# Shaping a minibinder for a Setaria zinc-binding domain protein

The target is a reverse transcriptase zinc-binding domain-containing protein from Setaria, possibly just one domain of it. Its site is mostly helical, mixing aromatic and aliphatic side chains with polar and charged ones.

Target sequence: MTLDGYTCVLCGTGYEETLFHLFFTCPFSVQCWSFLRNRWNLSLNISDLILHACCFSKKIFREISIVASWCIWTHRNSIIFDRGVLSFDCWKGVFKEEFALIIHRAKSSLNLELEQWFCNFV

Starting binder, 72 residues with two helices: QSKRQAEELEEFAEELSVKEFLAFLEFLYSQTEKQKRILKGMSPSERRKIFRQEKAEMRKEMYAFLEKARKQ

Folding the sequences together gives this model.
Amino acid sequence: MTLDGYTCVLCGTGYEETLFHLFFTCPFSVQCWSFLRNRWNLSLNISDLILHACCFSKKIFREISIVASWCIWTHRNSIIFDRGVLSFDCWKGVFKEEFALIIHRAKSSLNLELEQWFCNFV
Amino acid sequence: QSKRQAEELEEFAEELSVKEFLAFLEFLYSQTEKQKRILKGMSPSERRKIFRQEKAEMRKEMYAFLEKARKQ
């Protein structure tokens, strides 16, 4: 389902917002995923492109993708509702803060893998 | 034998992660209909108050979602 008459606030190009645009194809979101060293294969359907991407961070893909997507969603909402300004640095800061909390809450074995991955971005 | 079992569990976890991620995106994006009503019906200060309350609630839902998946 798409927002009828609404354009994506994250790219400013006038394209209609859809779930697929917002999370996968929007230039802002592509920048976010590129920072995380994830590049979607957009020639694949949505299930297959996600499966293809899982091979980069197999056990921790869920944590990375869910937190990153929540941060994208929240950044979009801040622009619409809370006078937010489009900012990759702001998205990145929020992601780092939230992911640090995820690491703190994780079980011992998962925590080590999350920390090892996260160290590449500090 | 234990190496094969570990590989099979890893493949299952990857498939579960794909399904969970899709479900989470759909959960987030489903809020758009409520957001349309908020934008049409409320003042900017009321919108900001509701946004902040909902952000806190959605953050809790994200953590609950992550904790549920870890039990598997």

Structures and outcomes alike are computed, so read them as plausible estimates rather than measurements. Each candidate is built on and compared with the template, the best design so far. Target residues are labelled as such; all others belong to the binder.

## Candidate 1

How do asparagine in place of Glu10 and tyrosine in place of Val18 affect the bound state?

Result: Its predicted stability is about the same. In the first helix, Asn10 loses the salt bridge to target Lys58, while Tyr18 trades target Ser47 for Phe61. These changes may offset each other, or both may matter little.

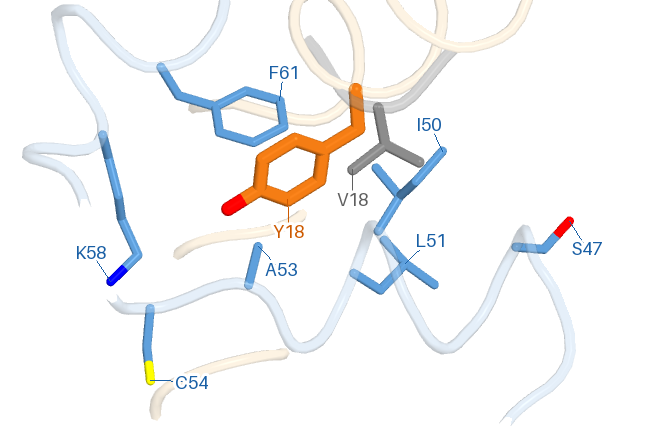
Tyrosine (new, orange) in place of Val18 (old, gray), with target Ile50, Leu51 and Phe61 (blue). These views use one predicted model apiece and draw its polar contacts as dashes; the text follows the consensus of the predictions, so the two can differ.

## Candidate 2

Is the binder improved by lysine in place of Glu20, isoleucine in place of Leu22, alanine in place of Tyr29 and glycine in place of Tyr63?

Result: It appears not; predicted binding worsens. Lys20 loses the salt bridge to target Arg62. Removing the tyrosines sacrifices packing and hydrogen bonds to target Glu17 and Glu98. Any of these losses could contribute.

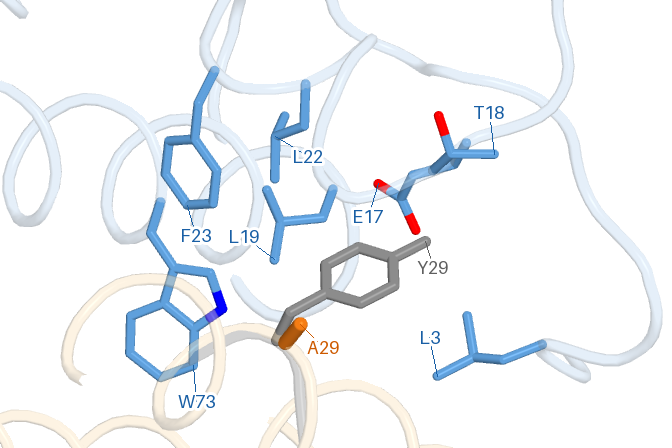
Alanine in place of Tyr29, with target Glu17, Leu19 and Trp73.

## Candidate 3

Would glutamine in place of both Tyr29 and Glu67 improve on the template?

Result: No, the prediction is a lateral change. Gln29 keeps only target Leu19 from the ring's broad footprint. New links from Thr32 to target Trp73 and Lys36 to target Glu17 may compensate.

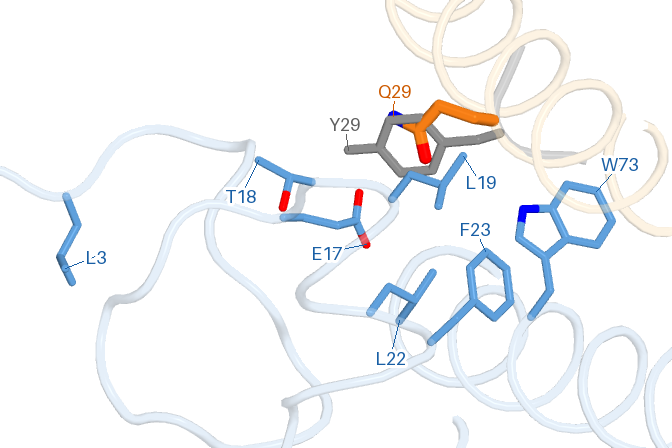
Glutamine in place of Tyr29, with target Glu17, Leu19 and Trp73.

## Candidate 4

What is the verdict on lysine in place of Leu22 and methionine in place of Glu26?

Result: Indifferent, with no real change in modelled binding. Lys22 leaves target Ile46 but stays against target Ile50 and hydrogen-bonds to target Ser47, plausibly an even trade. Position 26 remains peripheral.

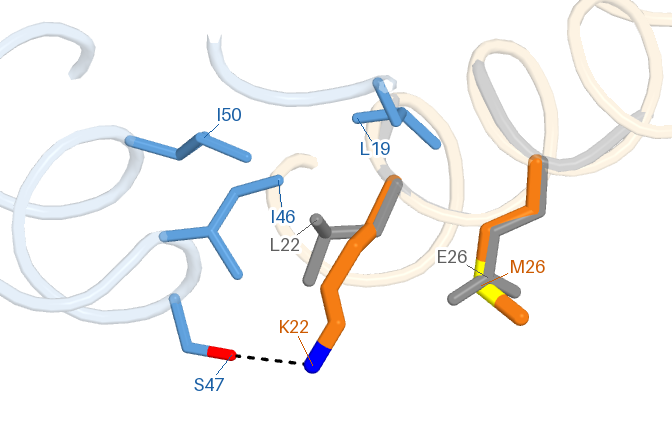
Lysine in place of Leu22 and methionine in place of Glu26, with target Leu19, Ser47 and Ile50.

## Candidate 5

What happens to the bound state with proline in place of Arg48 and leucine in place of Glu67?

Result: It is essentially unaltered in the prediction. In the second helix, Pro48 only grazes target Asp82, but removing a positive charge near target Arg83 may balance the lost packing.

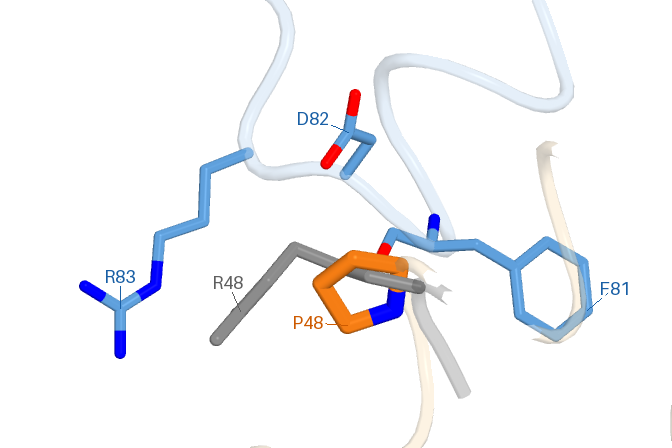
Proline in place of Arg48, with target Phe81, Asp82 and Arg83.

## Candidate 6

How would you characterise the impact of isoleucine in place of Phe24 and tryptophan in place of Tyr63?

Result: Computed stability hardly moves. Ile24 no longer reaches target Trp70. Trp63 gives up the hydrogen bond to target Glu98, but its larger ring meets target Val67 and Trp70, perhaps making up the difference.

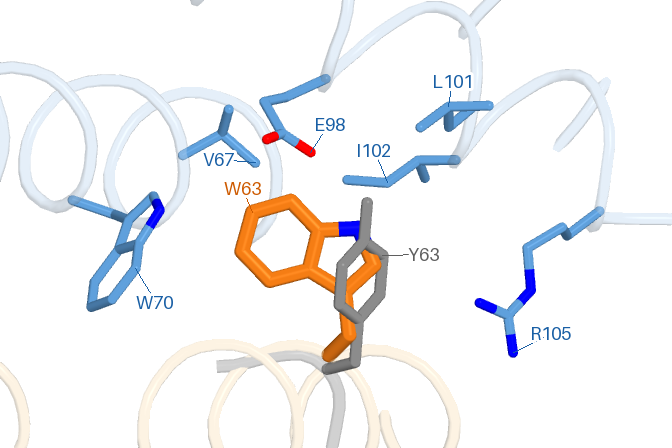
Tryptophan in place of Tyr63, with target Val67, Trp70 and Glu98.

## Candidate 7

Does the binder benefit from alanine in place of Val18, threonine in place of Phe21, asparagine in place of Tyr29 and aspartate in place of Glu67?

Result: It appears so; predicted binding improves, and this becomes the template. Thr21 exchanges broad hydrophobic packing for a hydrogen bond to target Ser65, still touching target Ile50. Asp67 forms a salt bridge with target Arg105, which glutamate only brushes. Ala18 and Asn29 both cover less surface. The polar gains may outweigh the lost packing, though no substitution is tested alone.

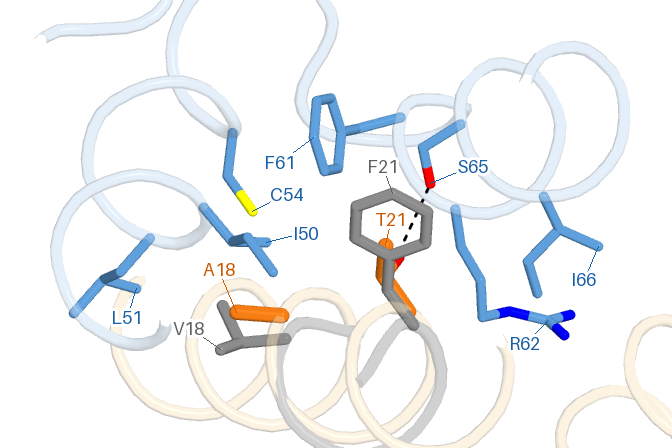
Threonine in place of Phe21 and alanine in place of Val18, with target Ile50, Leu51 and Ser65.

## Candidate 8

Glutamine in place of Glu33 and tyrosine in place of Lys36: good idea or bad?

Result: Neither; expected binding holds steady. Tyr36 replaces a salt bridge to target Glu17 with a hydrogen bond and rests against target Leu3 and Tyr6. Position 33 stays off the interface.

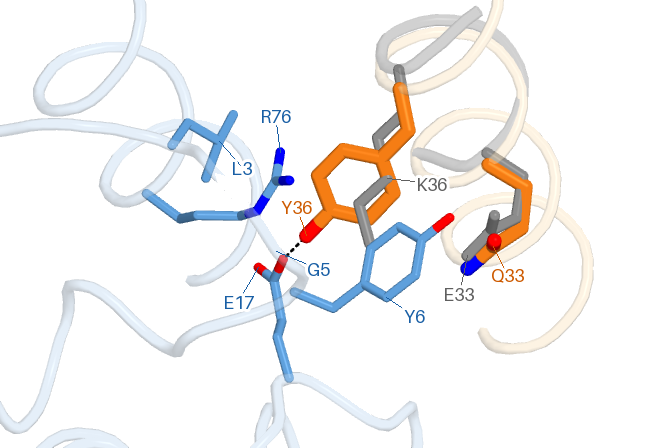
Tyrosine in place of Lys36 and glutamine in place of Glu33, with target Leu3, Tyr6 and Glu17.

## Candidate 9

Would lysine in place of Glu20, serine in place of Thr21, glutamate in place of Lys40 and leucine in place of Met62 make a better template?

Result: No, a predicted setback. The salt bridge to target Arg62 and hydrogen bond to target Ser65 disappear, and Leu62 loses target Ile66 and Val67. Both polar and packing losses may count.

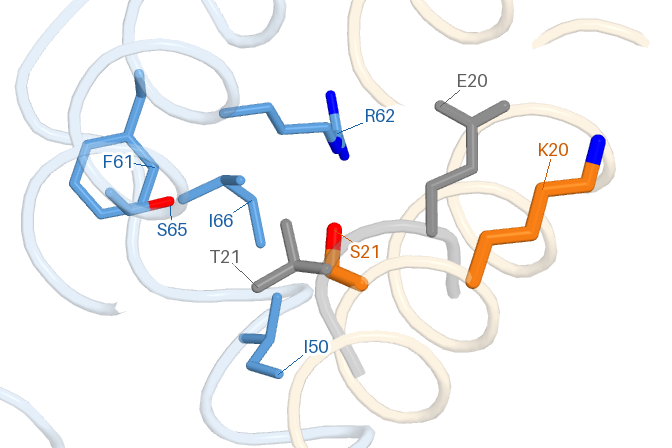
Serine in place of Thr21 and lysine in place of Glu20, with target Ile50, Arg62 and Ser65.

## Candidate 10

What is the verdict on aspartate in place of Lys40 and isoleucine in place of Ala69?

Result: Indifferent; computed binding is similar. Both sit in loops: position 40 still has no lasting partner, and position 69 still touches target Arg62.

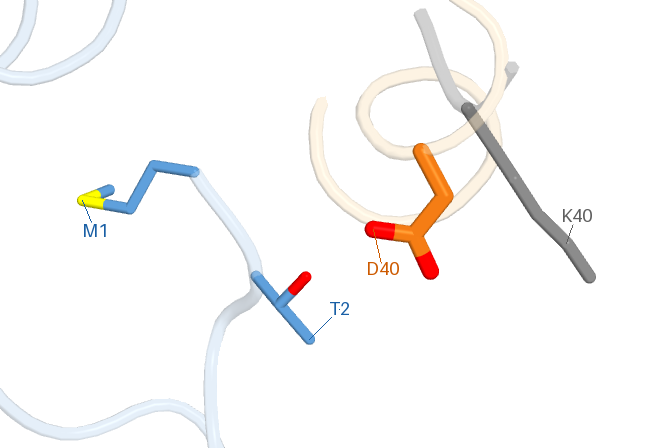
Aspartate in place of Lys40, with target Met1 and Thr2.

## Candidate 11

How do lysine in place of Arg47 and threonine in place of Met58 affect the bound state?

Result: It is predicted to be stabilised, and this becomes the template. Lys47 keeps the contact with target Phe81. Thr58 stays against target Trp73 and adds a hydrogen bond to target Trp70, while Ile50 gains target Phe81. A hydroxyl suits tryptophan's ring NH and may help, but the two substitutions cannot be separated.

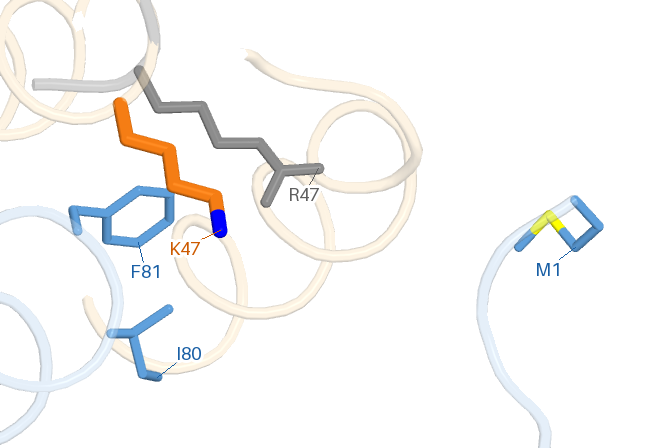
Lysine in place of Arg47, with target Ile80 and Phe81.

## Candidate 12

Is the binder improved by valine in place of Leu28, tryptophan in place of Gln35, methionine in place of Phe65 and aspartate in place of Leu66?

Result: It appears not; predicted binding is far worse. Val28 loses target Trp70, and Trp35 forfeits hydrogen bonds to target Arg76 and Asn77. Asp66 pairs with target Arg62 but abandons target Ile66 and puts negative charge beside target Glu63, probably a poor exchange.

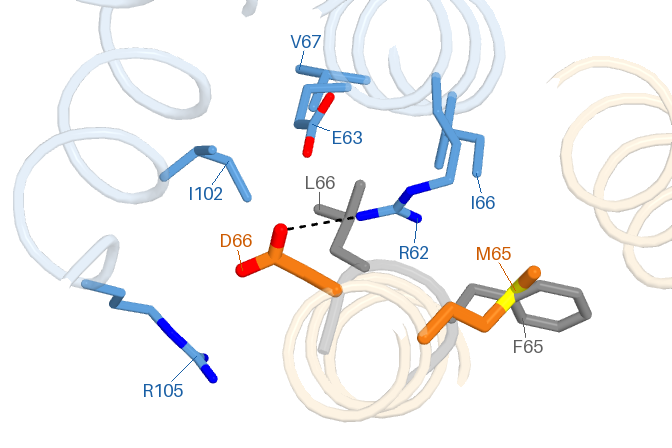
Aspartate in place of Leu66 and methionine in place of Phe65, with target Arg62, Glu63 and Ile66.

## Candidate 13

Valine in place of Leu22, aspartate in place of Glu26, arginine in place of Glu54 and isoleucine in place of Met62: good idea or bad?

Result: Bad; modelled binding drops. Val22 scarcely reaches target Ile46 and Ile50, and Ile62 loses target Val67. Positions 26 and 54 remain marginal, so shorter hydrophobic reach is a plausible cause.

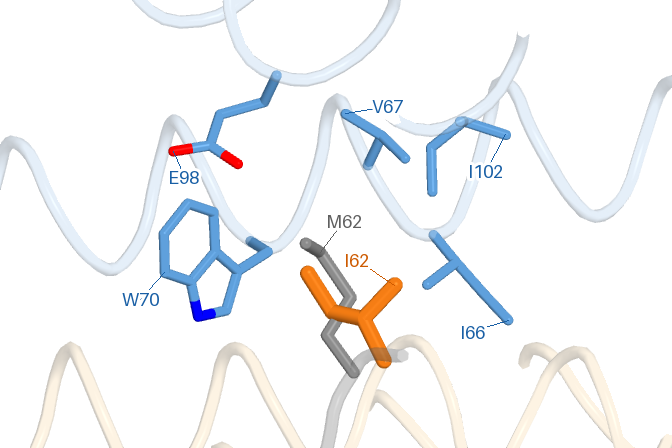
Isoleucine in place of Met62, with target Ile66, Val67 and Trp70.

## Candidate 14

Would glutamine in place of Thr21, tyrosine in place of Lys36, phenylalanine in place of Ile50 and serine in place of Thr58 improve on the template?

Result: No, the computed change is lateral. Gln21 and Ser58 preserve the hydrogen bonds to target Ser65 and Trp70. Gln21 and Tyr36 also add contacts; why these bring no gain is unclear.

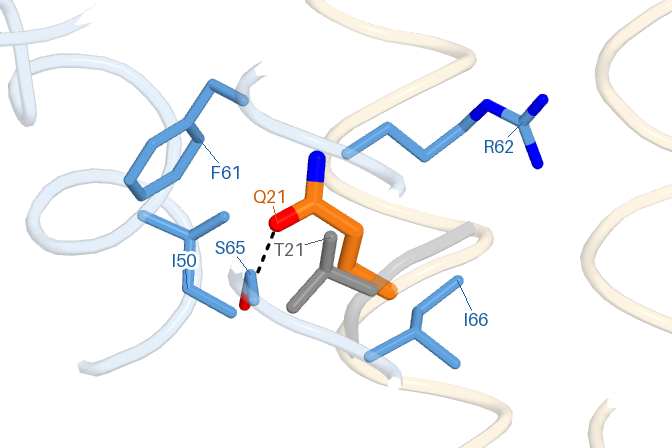
Glutamine in place of Thr21, with target Ile50, Phe61 and Ser65.

## Candidate 15

What is the verdict on glutamate in place of Gln5 and aspartate in place of Glu14?

Result: Indifferent; predicted affinity barely shifts. Position 5 stays clear of the target, while Asp14 keeps target Cys54 and adds neighbouring Cys55.

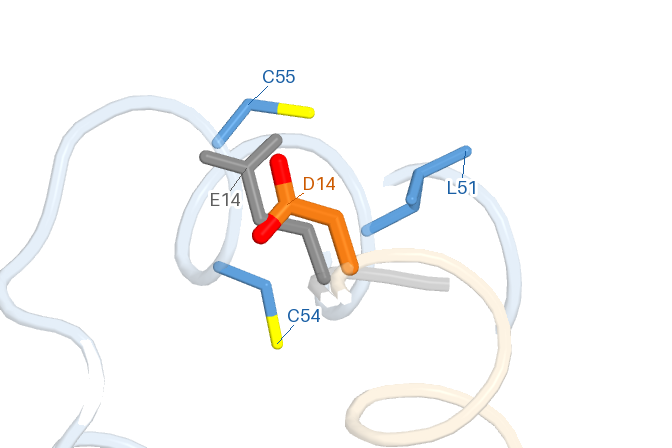
Aspartate in place of Glu14, with target Cys54 and Cys55.

## Candidate 16

What happens to the bound state with lysine in place of both Leu25 and Arg48, phenylalanine in place of Tyr63 and glycine in place of Lys68?

Result: It is strongly destabilised in the prediction, and the binder shifts position. Lys25 leaves target Leu19, Phe23 and Phe24 for target Ser47, probably because charge suits that oily patch poorly. Phe63 also lacks the hydroxyl that bonds to target Glu98.

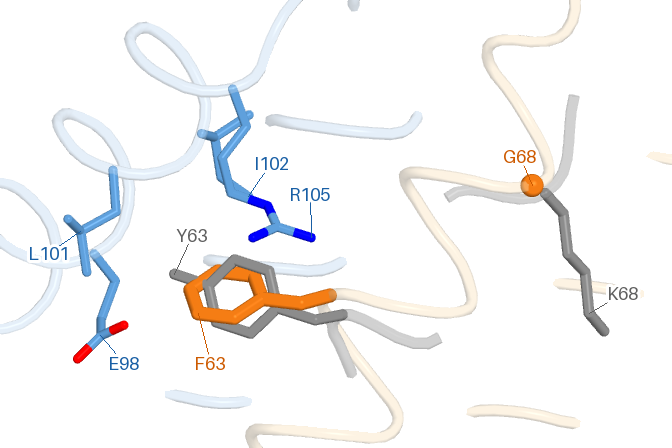
Phenylalanine in place of Tyr63 and glycine in place of Lys68, with target Glu98, Ile102 and Arg105.

## Candidate 17

Does the binder benefit from phenylalanine in place of Leu25, lysine in place of Gln35, arginine in place of Lys36 and alanine in place of Arg59?

Result: It appears not; computed binding weakens. Phe25 widens its packing, but Lys35 loses the hydrogen bonds to target Arg76 and Asn77, and Ala59 loses the salt bridge to target Glu98. The polar losses may dominate.

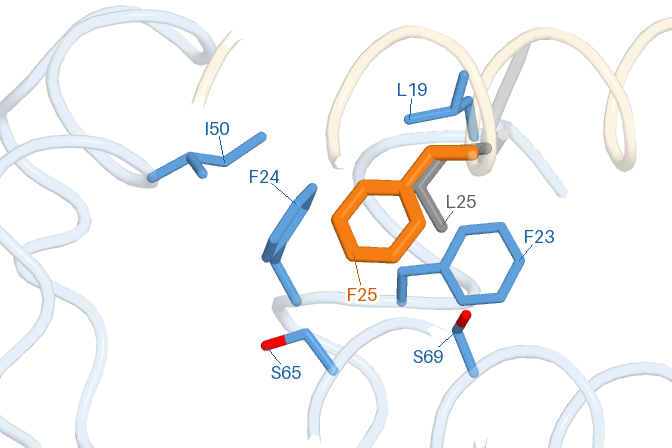
Phenylalanine in place of Leu25, with target Leu19, Phe23 and Phe24.

## Candidate 18

Methionine in place of Ile50, aspartate in place of Glu54, serine in place of Thr58 and leucine in place of Ala69: good idea or bad?

Result: Neither; predicted binding stays level. Met50 still meets target Phe81 and Ser58 still hydrogen-bonds to target Trp70, suggesting that similar chemistry suffices.

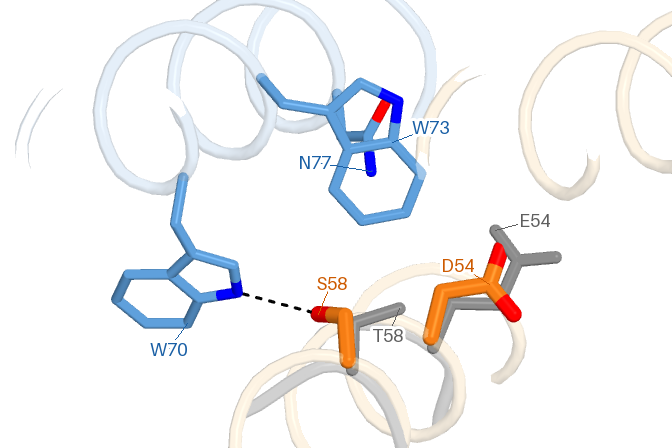
Serine in place of Thr58 and aspartate in place of Glu54, with target Trp70, Trp73 and Asn77.

## Candidate 19

Would phenylalanine in place of Gln35, arginine in place of Lys36, valine in place of Ile50 and tyrosine in place of Leu66 make a better template?

Result: No, a modelled setback. Phe35 cannot keep glutamine's hydrogen bonds, Val50 loses target Phe81, and Tyr66 loses target Ile66. A salt bridge from Arg36 to target Glu17 apparently fails to compensate.

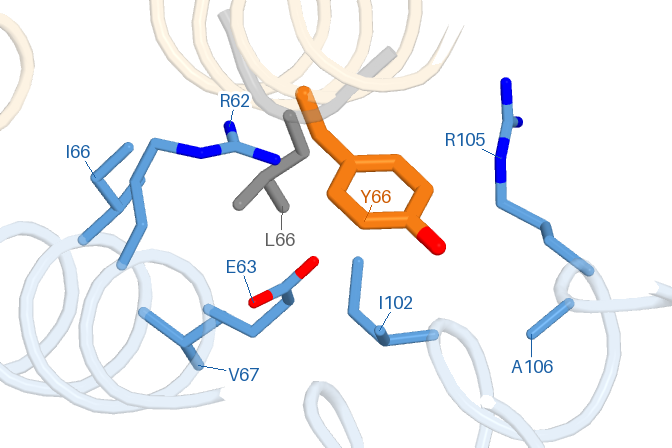
Tyrosine in place of Leu66, with target Glu63, Ile66 and Ile102.

## What this target wants

Candidate 11, which also carries the substitutions of candidate 7, has the best predicted binding.

Final sequence: QSKRQAEELEEFAEELSAKETLAFLEFLNSQTEKQKRILKGMSPSEKRKIFRQEKAETRKEMYAFLDKARKQ

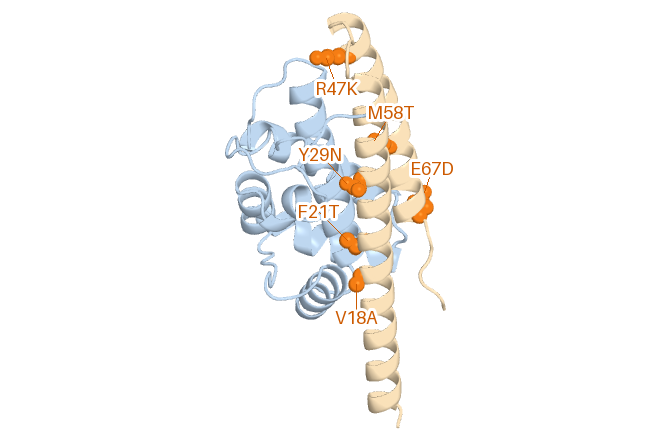
The final complex, with the target pale blue, the binder pale orange and substituted side chains as orange spheres.

The predictions favor hydrophobic side chains with enough reach: Leu22 against target Ile46 and Ile50; Leu25 against target Leu19, Phe23 and Phe24; Leu28 against target Trp70 and Trp73; and Met62 and Leu66 around target Ile66. Position 63 appears to suit tyrosine or tryptophan.

They also favor matched polar partners: acids at 20 and 67 for target Arg62 and Arg105, Arg59 for target Glu98, Gln35 for target Arg76 and Asn77, threonine or glutamine at 21 for target Ser65, and a small hydroxyl side chain at 58 for target Trp70. Positions 29, 36 and 69 tolerate variety.

Because the substitutions come in groups, individual preferences remain inferences. The predictions argue against lysine at 20 or 25, aspartate or tyrosine at 66, aromatics or lysine at 35, and shorter hydrophobic side chains at 22, 28 or 62.